# A nanobody against a Comamonadaceae N-acetyltransferase

The target is an N-acetyltransferase from Comamonadaceae, possibly a single domain of it.

Target: MREQLRMKRPSYWEMAIWHKNTLCGLVLGKPSQKRTRLYIEGIEGNPAQHPLKGKIIAIALIASEMYADSIGCDQVWLVEPDPLLLDTYKRAGYNLVLPNKLLKRVFRLKSFATKEL

Starting nanobody: QVQLVESGGGLVQAGGSLRLSCAASRRDEFLAVMAWFRQAPGKEREFVAKIILLDGKTTYGDSVKGRFTISRDNAEYLVYLQMDSLKPEDTAVYYCAASLSIFRSSSSEYLRYWGQGTQVTVSS

Here is the predicted structure of the unmutated complex.
Amino acid sequence: MREQLRMKRPSYWEMAIWHKNTLCGLVLGKPSQKRTRLYIEGIEGNPAQHPLKGKIIAIALIASEMYADSIGCDQVWLVEPDPLLLDTYKRAGYNLVLPNKLLKRVFRLKSFATKEL
Amino acid sequence: QVQLVESGGGLVQAGGSLRLSCAASRRDEFLAVMAWFRQAPGKEREFVAKIILLDGKTTYGDSVKGRFTISRDNAEYLVYLQMDSLKPEDTAVYYCAASLSIFRSSSSEYLRYWGQGTQVTVSS
């Protein structure tokens, strides 16, 4: 529910996910330089028990997609997605770009999960 | 799995009104969008309306804009389609649909879950 933007550094975006007075999750991202993409660099859920336990990834993706749309992005890109969550991202409509370890090392490629809006 | 159940279809005279309801069963996943589509015999499925469940933002197909209203019950995964000023060309099977993600397109390919449909017949 509460969102804080860093206006002096337009490339950064942070979002907090609340249920009543409990902080349930955090999202860190930034739009690309031409604002064609929104990069999501981190999603963290509160490890304590709370009403949104198990739902933070889904809520974070939906809210990020809504924000990306509102600022004119065409795509959302999850940076270095957690391998344990890849099926979750696929069900949410993301395509996986997973370079092998050699390609990542030699060419400094990152893994992504990407979605068109 | 999410199950969608439509209700409220029926026969109505031109110029009349009808309200459709769609209830989502208890779900394994968090729904992002609920939508209505319709299909008349011999025609392709047509987008009618969608609503983003988190903020209530709505989008309408051109043929129904100004006559139909999609709304939600905040306490439930329950959406309504209020259909006013009905015309014979509104005759169709109306389908409720849902998605796990946000998309700009009104194409049916982005909707993961579908109801069985409810018949709406508008007589002249």
């Amino acid at each position: 529910m509460r969102e804080q933007l860093r206006m002096k550094r337009p490339s950064y975006w942070e979002m907090a996910i609340w249920h009543k007075n409990t902080l349930c999750g955090l999202v860190l991202g930034k739009p690309s330089q031409k604002r064609t993409r929104l990069y999501i660099e981190g999603i963290e859920g509160n490890p304590a028990q709370h009403p949104l336990k198990g739902k933070i990834i889904a809520i974070a993706l939906i809210a990020s997609e809504m924000y990306a749309d509102s600022i004119g992005c065409d795509q959302v890109w999850l940076v270095e997605p957690d391998p344990l969550l890849l099926d979750t991202y696929k069900r949410a409509g993301y395509n996986l770009v997973l370079p092998n370890k050699l390609l990542k090392r030699v060419f400094r490629l990152k893994s992504f999960a990407t979605k068109e809006l | 799995q999410v199950q969608l159940v439509e209700s409220g279809g029926g026969l109505v005279q031109a110029g009349g009104s009808l309200r459709l309801s769609c209830a989502a069963s208890r779900r394994d996943e968090f729904l992002a969008v609920m939508a209505w589509f319709r299909q008349a015999p011999g025609k392709e499925r047509e987008f009618v309306a969608k609503i983003i469940l988190l903020d209530g933002k709505t989008t309408y197909g051109d043929s129904v804009k100004g006559r139909f209203t999609i709304s939600r019950d905040n306490a439930e995964y329950l959406v309504y389609l209020q259909m006013d000023s009905l015309k014979p060309e509104d005759t169709a099977v109306y389908y409720c649909a849902a998605s796990l993600s946000i998309f700009r397109s009104s194409s049916s390919e982005y909707l993961r879950y579908w109801g069985q449909g409810t018949q709406v017949t508008v007589s002249s």

Residues are numbered sequentially along each chain, without an antibody scheme. All structures and binding outcomes here are computed, not measured.

The starting design sits against a target helix bearing Ile59, Ile62 and Met66. The binder's CDR1 covers the two isoleucines, and its CDR2 meets the methionine. From CDR3, Ile102 lies on the same helix while Arg104 pairs with target Asp69 and Asp74. Binder Glu29 forms a salt bridge with target Arg91.

## L54F

Binder Leu54, in CDR2, rests against target Met66. Once L54F is introduced, the nanobody becomes a much weaker binder in the prediction. No reliable pose emerges; the larger ring may be hard to accommodate in this particular design.

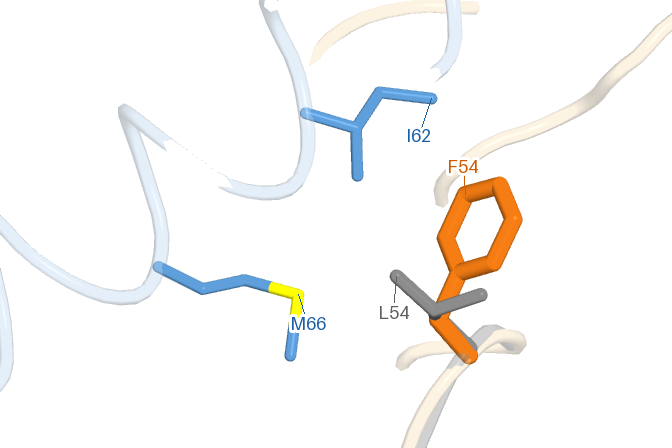
L54F overlaid on the earlier pose near Ile62 and Met66, with the old side chain gray, the new one orange and target residues blue. Here and below, any dashes link polar atoms that lie close in one sampled model; a bond that most other predictions lack is treated as absent in the text.

## F103M

Phe103, in CDR3, only grazes target Lys115 and Leu117. In the F103M variant, predicted recognition is far poorer, and the placement is uncertain. Such light contacts do not explain the loss, though the ring may support the loop's shape.

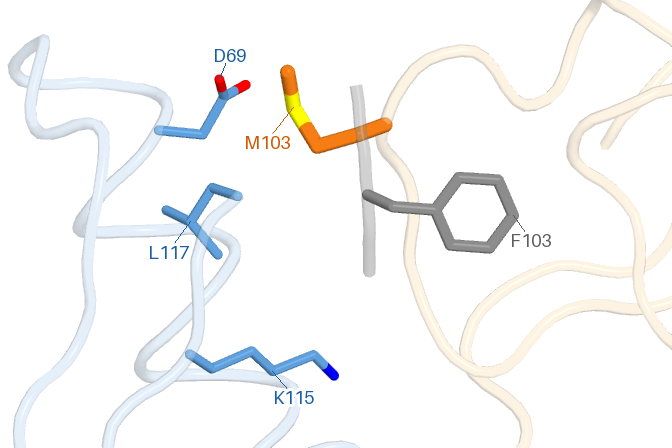
F103M with target Asp69, Lys115 and Leu117.

## L54F + D55N + S107T + R112N

Binder Leu54 and Asp55 touch target Met66, Arg112 lies against target Arg91, and Ser107 has no lasting contact. Set against the starting design, this candidate is predicted to bind far more weakly. It finds no dependable pose. L54F did as much alone, so little can be learned about the other three.

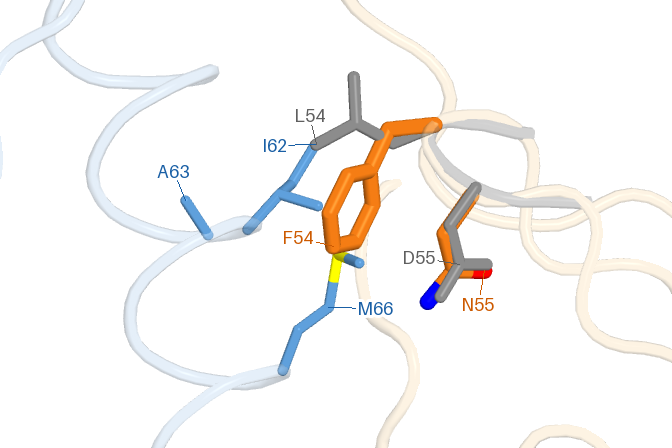
L54F and D55N overlaid on the earlier pose, near target Ile62, Ala63 and Met66.

## S101D

Ser101, in CDR3, hydrogen-bonds to the backbone of target Ala92 and sits against that residue and Lys115. With S101D in place, the model engages the target far less well, with no settled arrangement. A carboxylate may be unwelcome beside a backbone carbonyl and the nearby target Glu65.

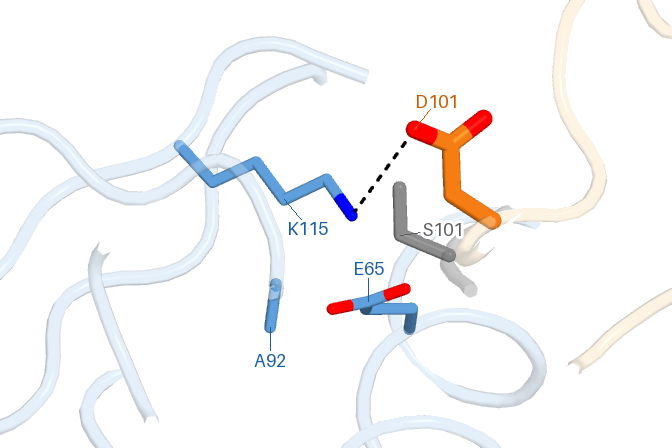
S101D with target Glu65, Ala92 and Lys115.

## D55N + S107R + S108P + R112N

Binder Asp55 touches target Met66 and Arg112 touches target Arg91, while neither serine holds a steady contact. The predicted outcome for this set is a large loss. The complex cannot be placed reliably. Proline could distort CDR3, but no single cause can be identified.

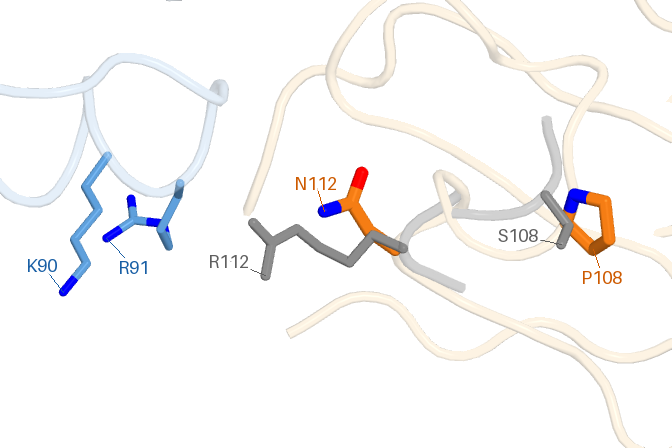
R112N and S108P with target Lys90 and Arg91.

## R112N

Arg112, in CDR3, lies against target Arg91, bringing two positive charges together. Once R112N is introduced alone, the nanobody becomes a tighter binder in the prediction. Asn112 hydrogen-bonds to the Arg91 backbone, and binder Ser101 gains a hydrogen bond to target Lys115. Exchanging likely repulsion for a short, neutral polar group plausibly explains the gain. This is now the best design so far.

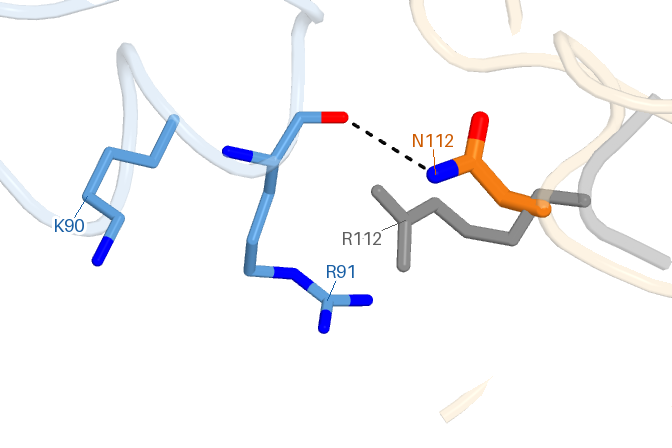
R112N with target Lys90 and Arg91.

## L31Y + S101R + S105M + Y113F

Binder Leu31 brushes target Ile62, and Ser105 brushes target Leu117. Binder Ser101 hydrogen-bonds to target Ala92 and Lys115, as Tyr113 does to target Arg91. In this variant, computed recognition is far poorer, and no trustworthy pose results. Arginine may crowd position 101, and Phe113 lacks tyrosine's hydrogen-bonding hydroxyl, but these effects are not separated.

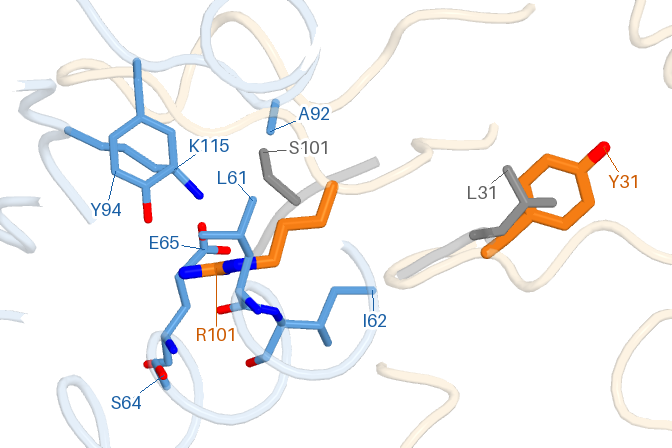
S101R and L31Y overlaid on the earlier pose, near target Ile62, Glu65, Ala92 and Lys115.

## L54F + K57R

In CDR2, Leu54 now contacts target Ile62 and Met66, while Lys57 just reaches target Asp69. Set against the best design so far, the pair is predicted to bind more weakly. Arg57 forms a salt bridge with Asp69, and Phe54 keeps leucine's partners. These contacts do not explain the decline, although the earlier L54F result casts suspicion on the ring.

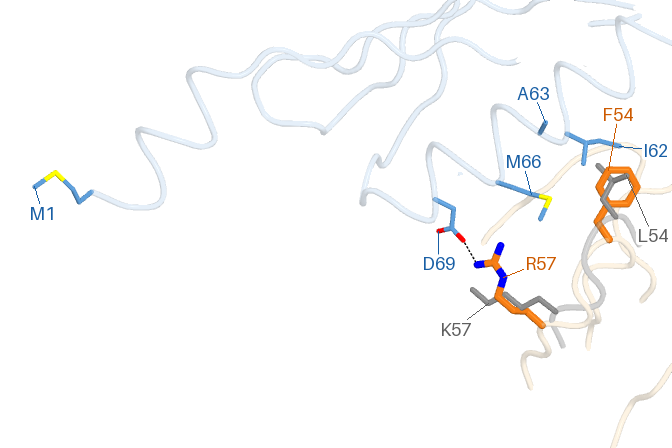
L54F and K57R with target Ile62, Met66 and Asp69.

## L54V + I102M + R104V + Y113D

Binder Leu54 and Ile102 cover target Ile62 and Met66, and the Ile102 backbone hydrogen-bonds to target Glu65 and Lys115. Binder Arg104 bridges target Asp69 and Asp74, and Tyr113 bonds to target Arg91. With these four substitutions in place, predicted engagement is far worse. No convincing pose remains. Valine cannot make the Arg104 salt bridges, which probably contributes.

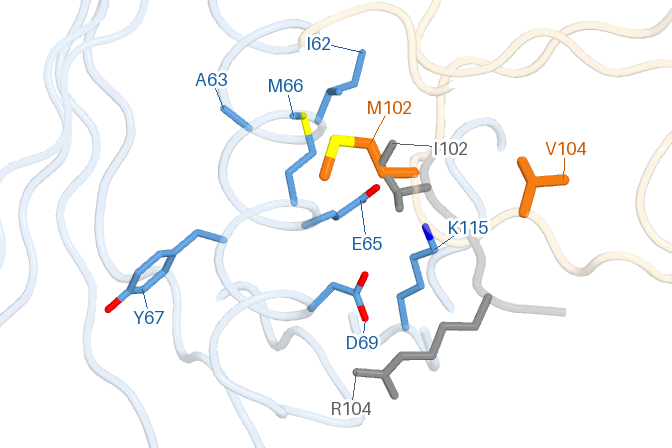
I102M and R104V overlaid on the earlier pose, near target Ile62, Glu65, Met66, Asp69 and Lys115.

## D55S + S99A + S107N + S108P

Binder Asp55 rests on target Met66; the three CDR3 serines have no persistent target partners. The computed outcome is a large loss, with the docking unresolved. The contacts offer little explanation. Both candidates carrying S108P fare badly, but both also change positions 55 and 107.

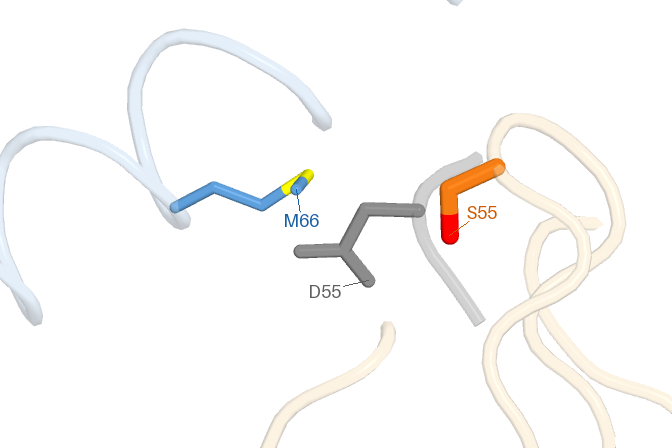
D55S with target Met66.

## F30V + K57R

Phe30, in CDR1, lies against target Met1, Ile59 and Ile62, and binder Lys57 lightly touches target Asp69. Once F30V + K57R is introduced, the nanobody becomes a tighter binder in the model. Val30 settles against target Lys55, Ala58 and Ile59, and Arg57 again pairs with Asp69. The smaller side chain may fit the helix more closely while arginine adds charge complementarity, though neither is tested alone. Both substitutions are carried forward.

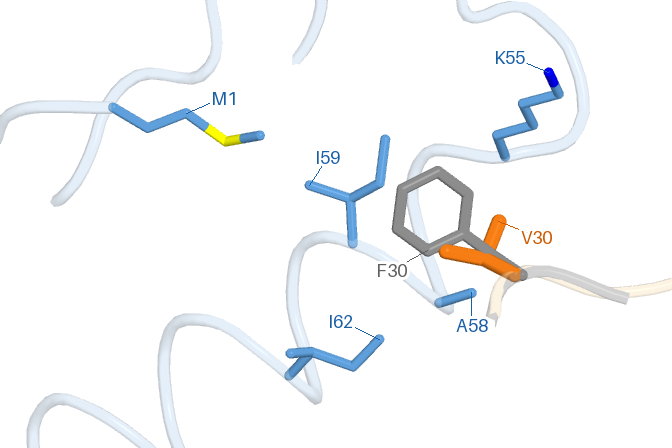
F30V with target Met1, Lys55, Ala58, Ile59 and Ile62.

## L31F + L54F + S101G + L111F

Binder Leu31 skims target Ile62, Leu54 now meets target Ala63 and Met66, and Leu111 has no steady partner. Binder Ser101 still hydrogen-bonds to target Ala92 and Lys115. In this variant, predicted recognition is better, and all four substitutions are kept.

Phe54 spans target Ile59, Ile62 and Met66. Gly101 gives up serine's hydrogen bonds and only brushes target Glu65, Ala92 and Lys115, while Phe31 and Phe111 add no new contacts. The ring at 54 may now use space vacated by Phe30, and glycine may let CDR3 relax, but the credit belongs to the group.

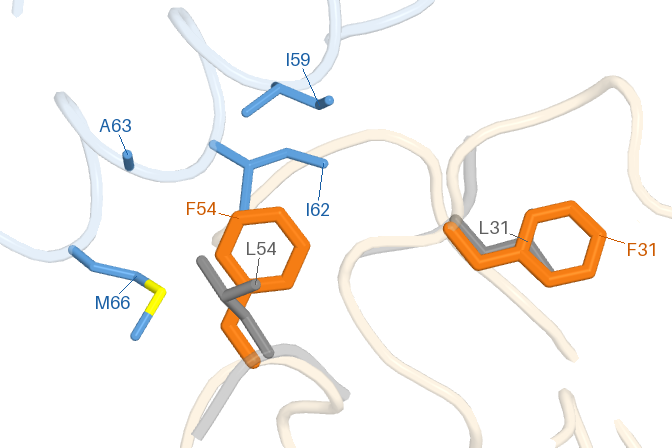
L54F and L31F with target Ile59, Ile62, Ala63 and Met66.

## R57L + I102E

Binder Arg57 pairs with target Asp69, and Ile102 nestles against target Ile62, Glu65 and Met66. Set against the best design so far, this candidate is predicted to bind far more weakly. Its position is undetermined. Leucine forfeits the salt bridge, and glutamate would put a negative charge on a largely nonpolar patch beside Glu65; either could be costly.

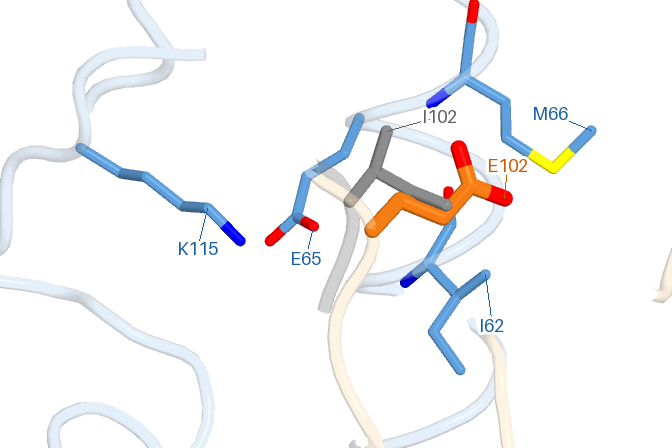
I102E overlaid on the earlier pose, near target Ile62, Glu65, Met66 and Lys115.

## F31V + I102R + F103Q + R104F

Binder Phe31 grazes target Ile62, Ile102 sits on the helix, Phe103 lies against target Gly93 and Lys115, and Arg104 bridges the two target aspartates. With this set in place, modelled engagement is far worse, and no credible pose is found. The likely trouble is reversed chemistry: a charge faces the nonpolar patch and a hydrophobic ring faces the acidic one.

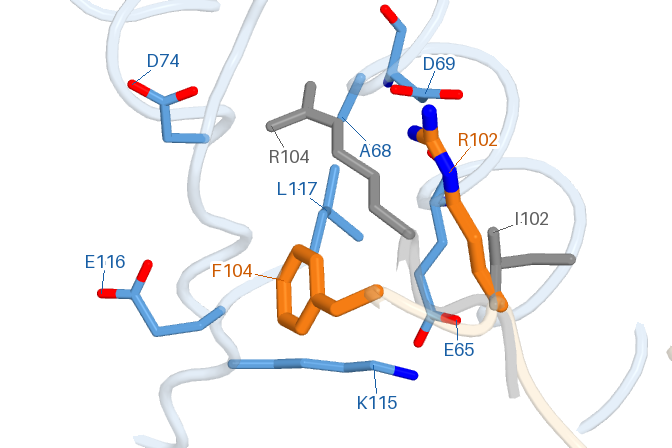
R104F and I102R overlaid on the earlier pose, near target Glu65, Asp69, Asp74, Lys115 and Leu117.

## A32L + N112H

Ala32, in CDR1, fits against target Ile62, and binder Asn112 hydrogen-bonds to the backbone of target Arg91. The predicted outcome for the pair is a large loss, without a well-defined complex. Leucine may be too bulky, or histidine may miss asparagine's hydrogen-bond geometry.

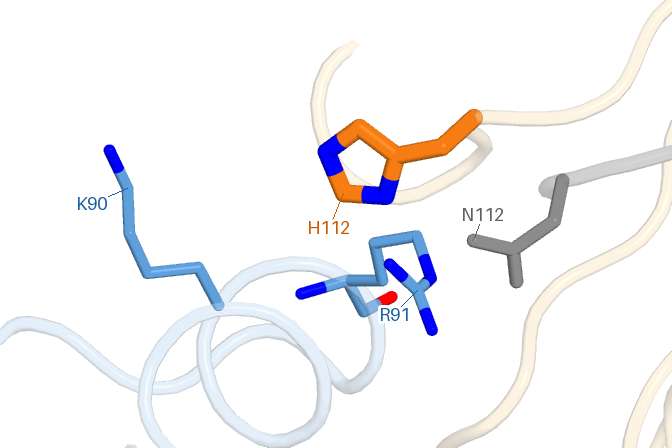
N112H with target Lys90 and Arg91.

## What the target wants

The best design overall carries F30V + L31F + L54F + K57R + S101G + L111F + R112N. It is predicted to bind far better than the starting design, through a confidently modelled interface.

Final nanobody: QVQLVESGGGLVQAGGSLRLSCAASRRDEVFAVMAWFRQAPGKEREFVAKIILFDGRTTYGDSVKGRFTISRDNAEYLVYLQMDSLKPEDTAVYYCAASLGIFRSSSSEYFNYWGQGTQVTVSS

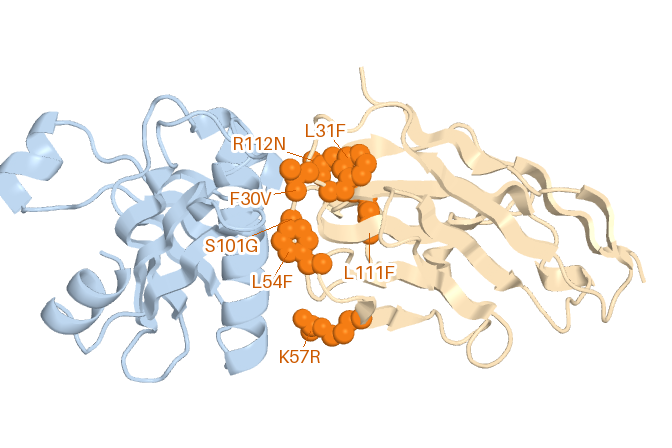
The whole final complex, with the target pale blue, the binder pale orange and side chains that differ from the start as orange spheres.

The predictions favor nonpolar cover for target Ile59, Ile62 and Met66, supplied by binder Val30, Ala32, Ile52, Phe54 and Ile102. Size seems to depend on the neighbors, since Phe54 appears in a gain only alongside Val30, Phe31, Gly101 and Phe111.

Around this patch, they favor binder arginines at 57 and 104 facing target Asp69, with Arg104 also reaching Asp74. Target Arg91 is best met by acidic or neutral polar partners: binder Glu29, Tyr113 and Asn112, the only substitution to give a predicted gain by itself.

The models also favor a small, uncharged residue at binder position 101 and the ring of Phe103. They argue against a positive charge at 112 and, on evidence from combined substitutions only, against charge at 102, bulk at 32, proline at 108 and the loss of Arg104.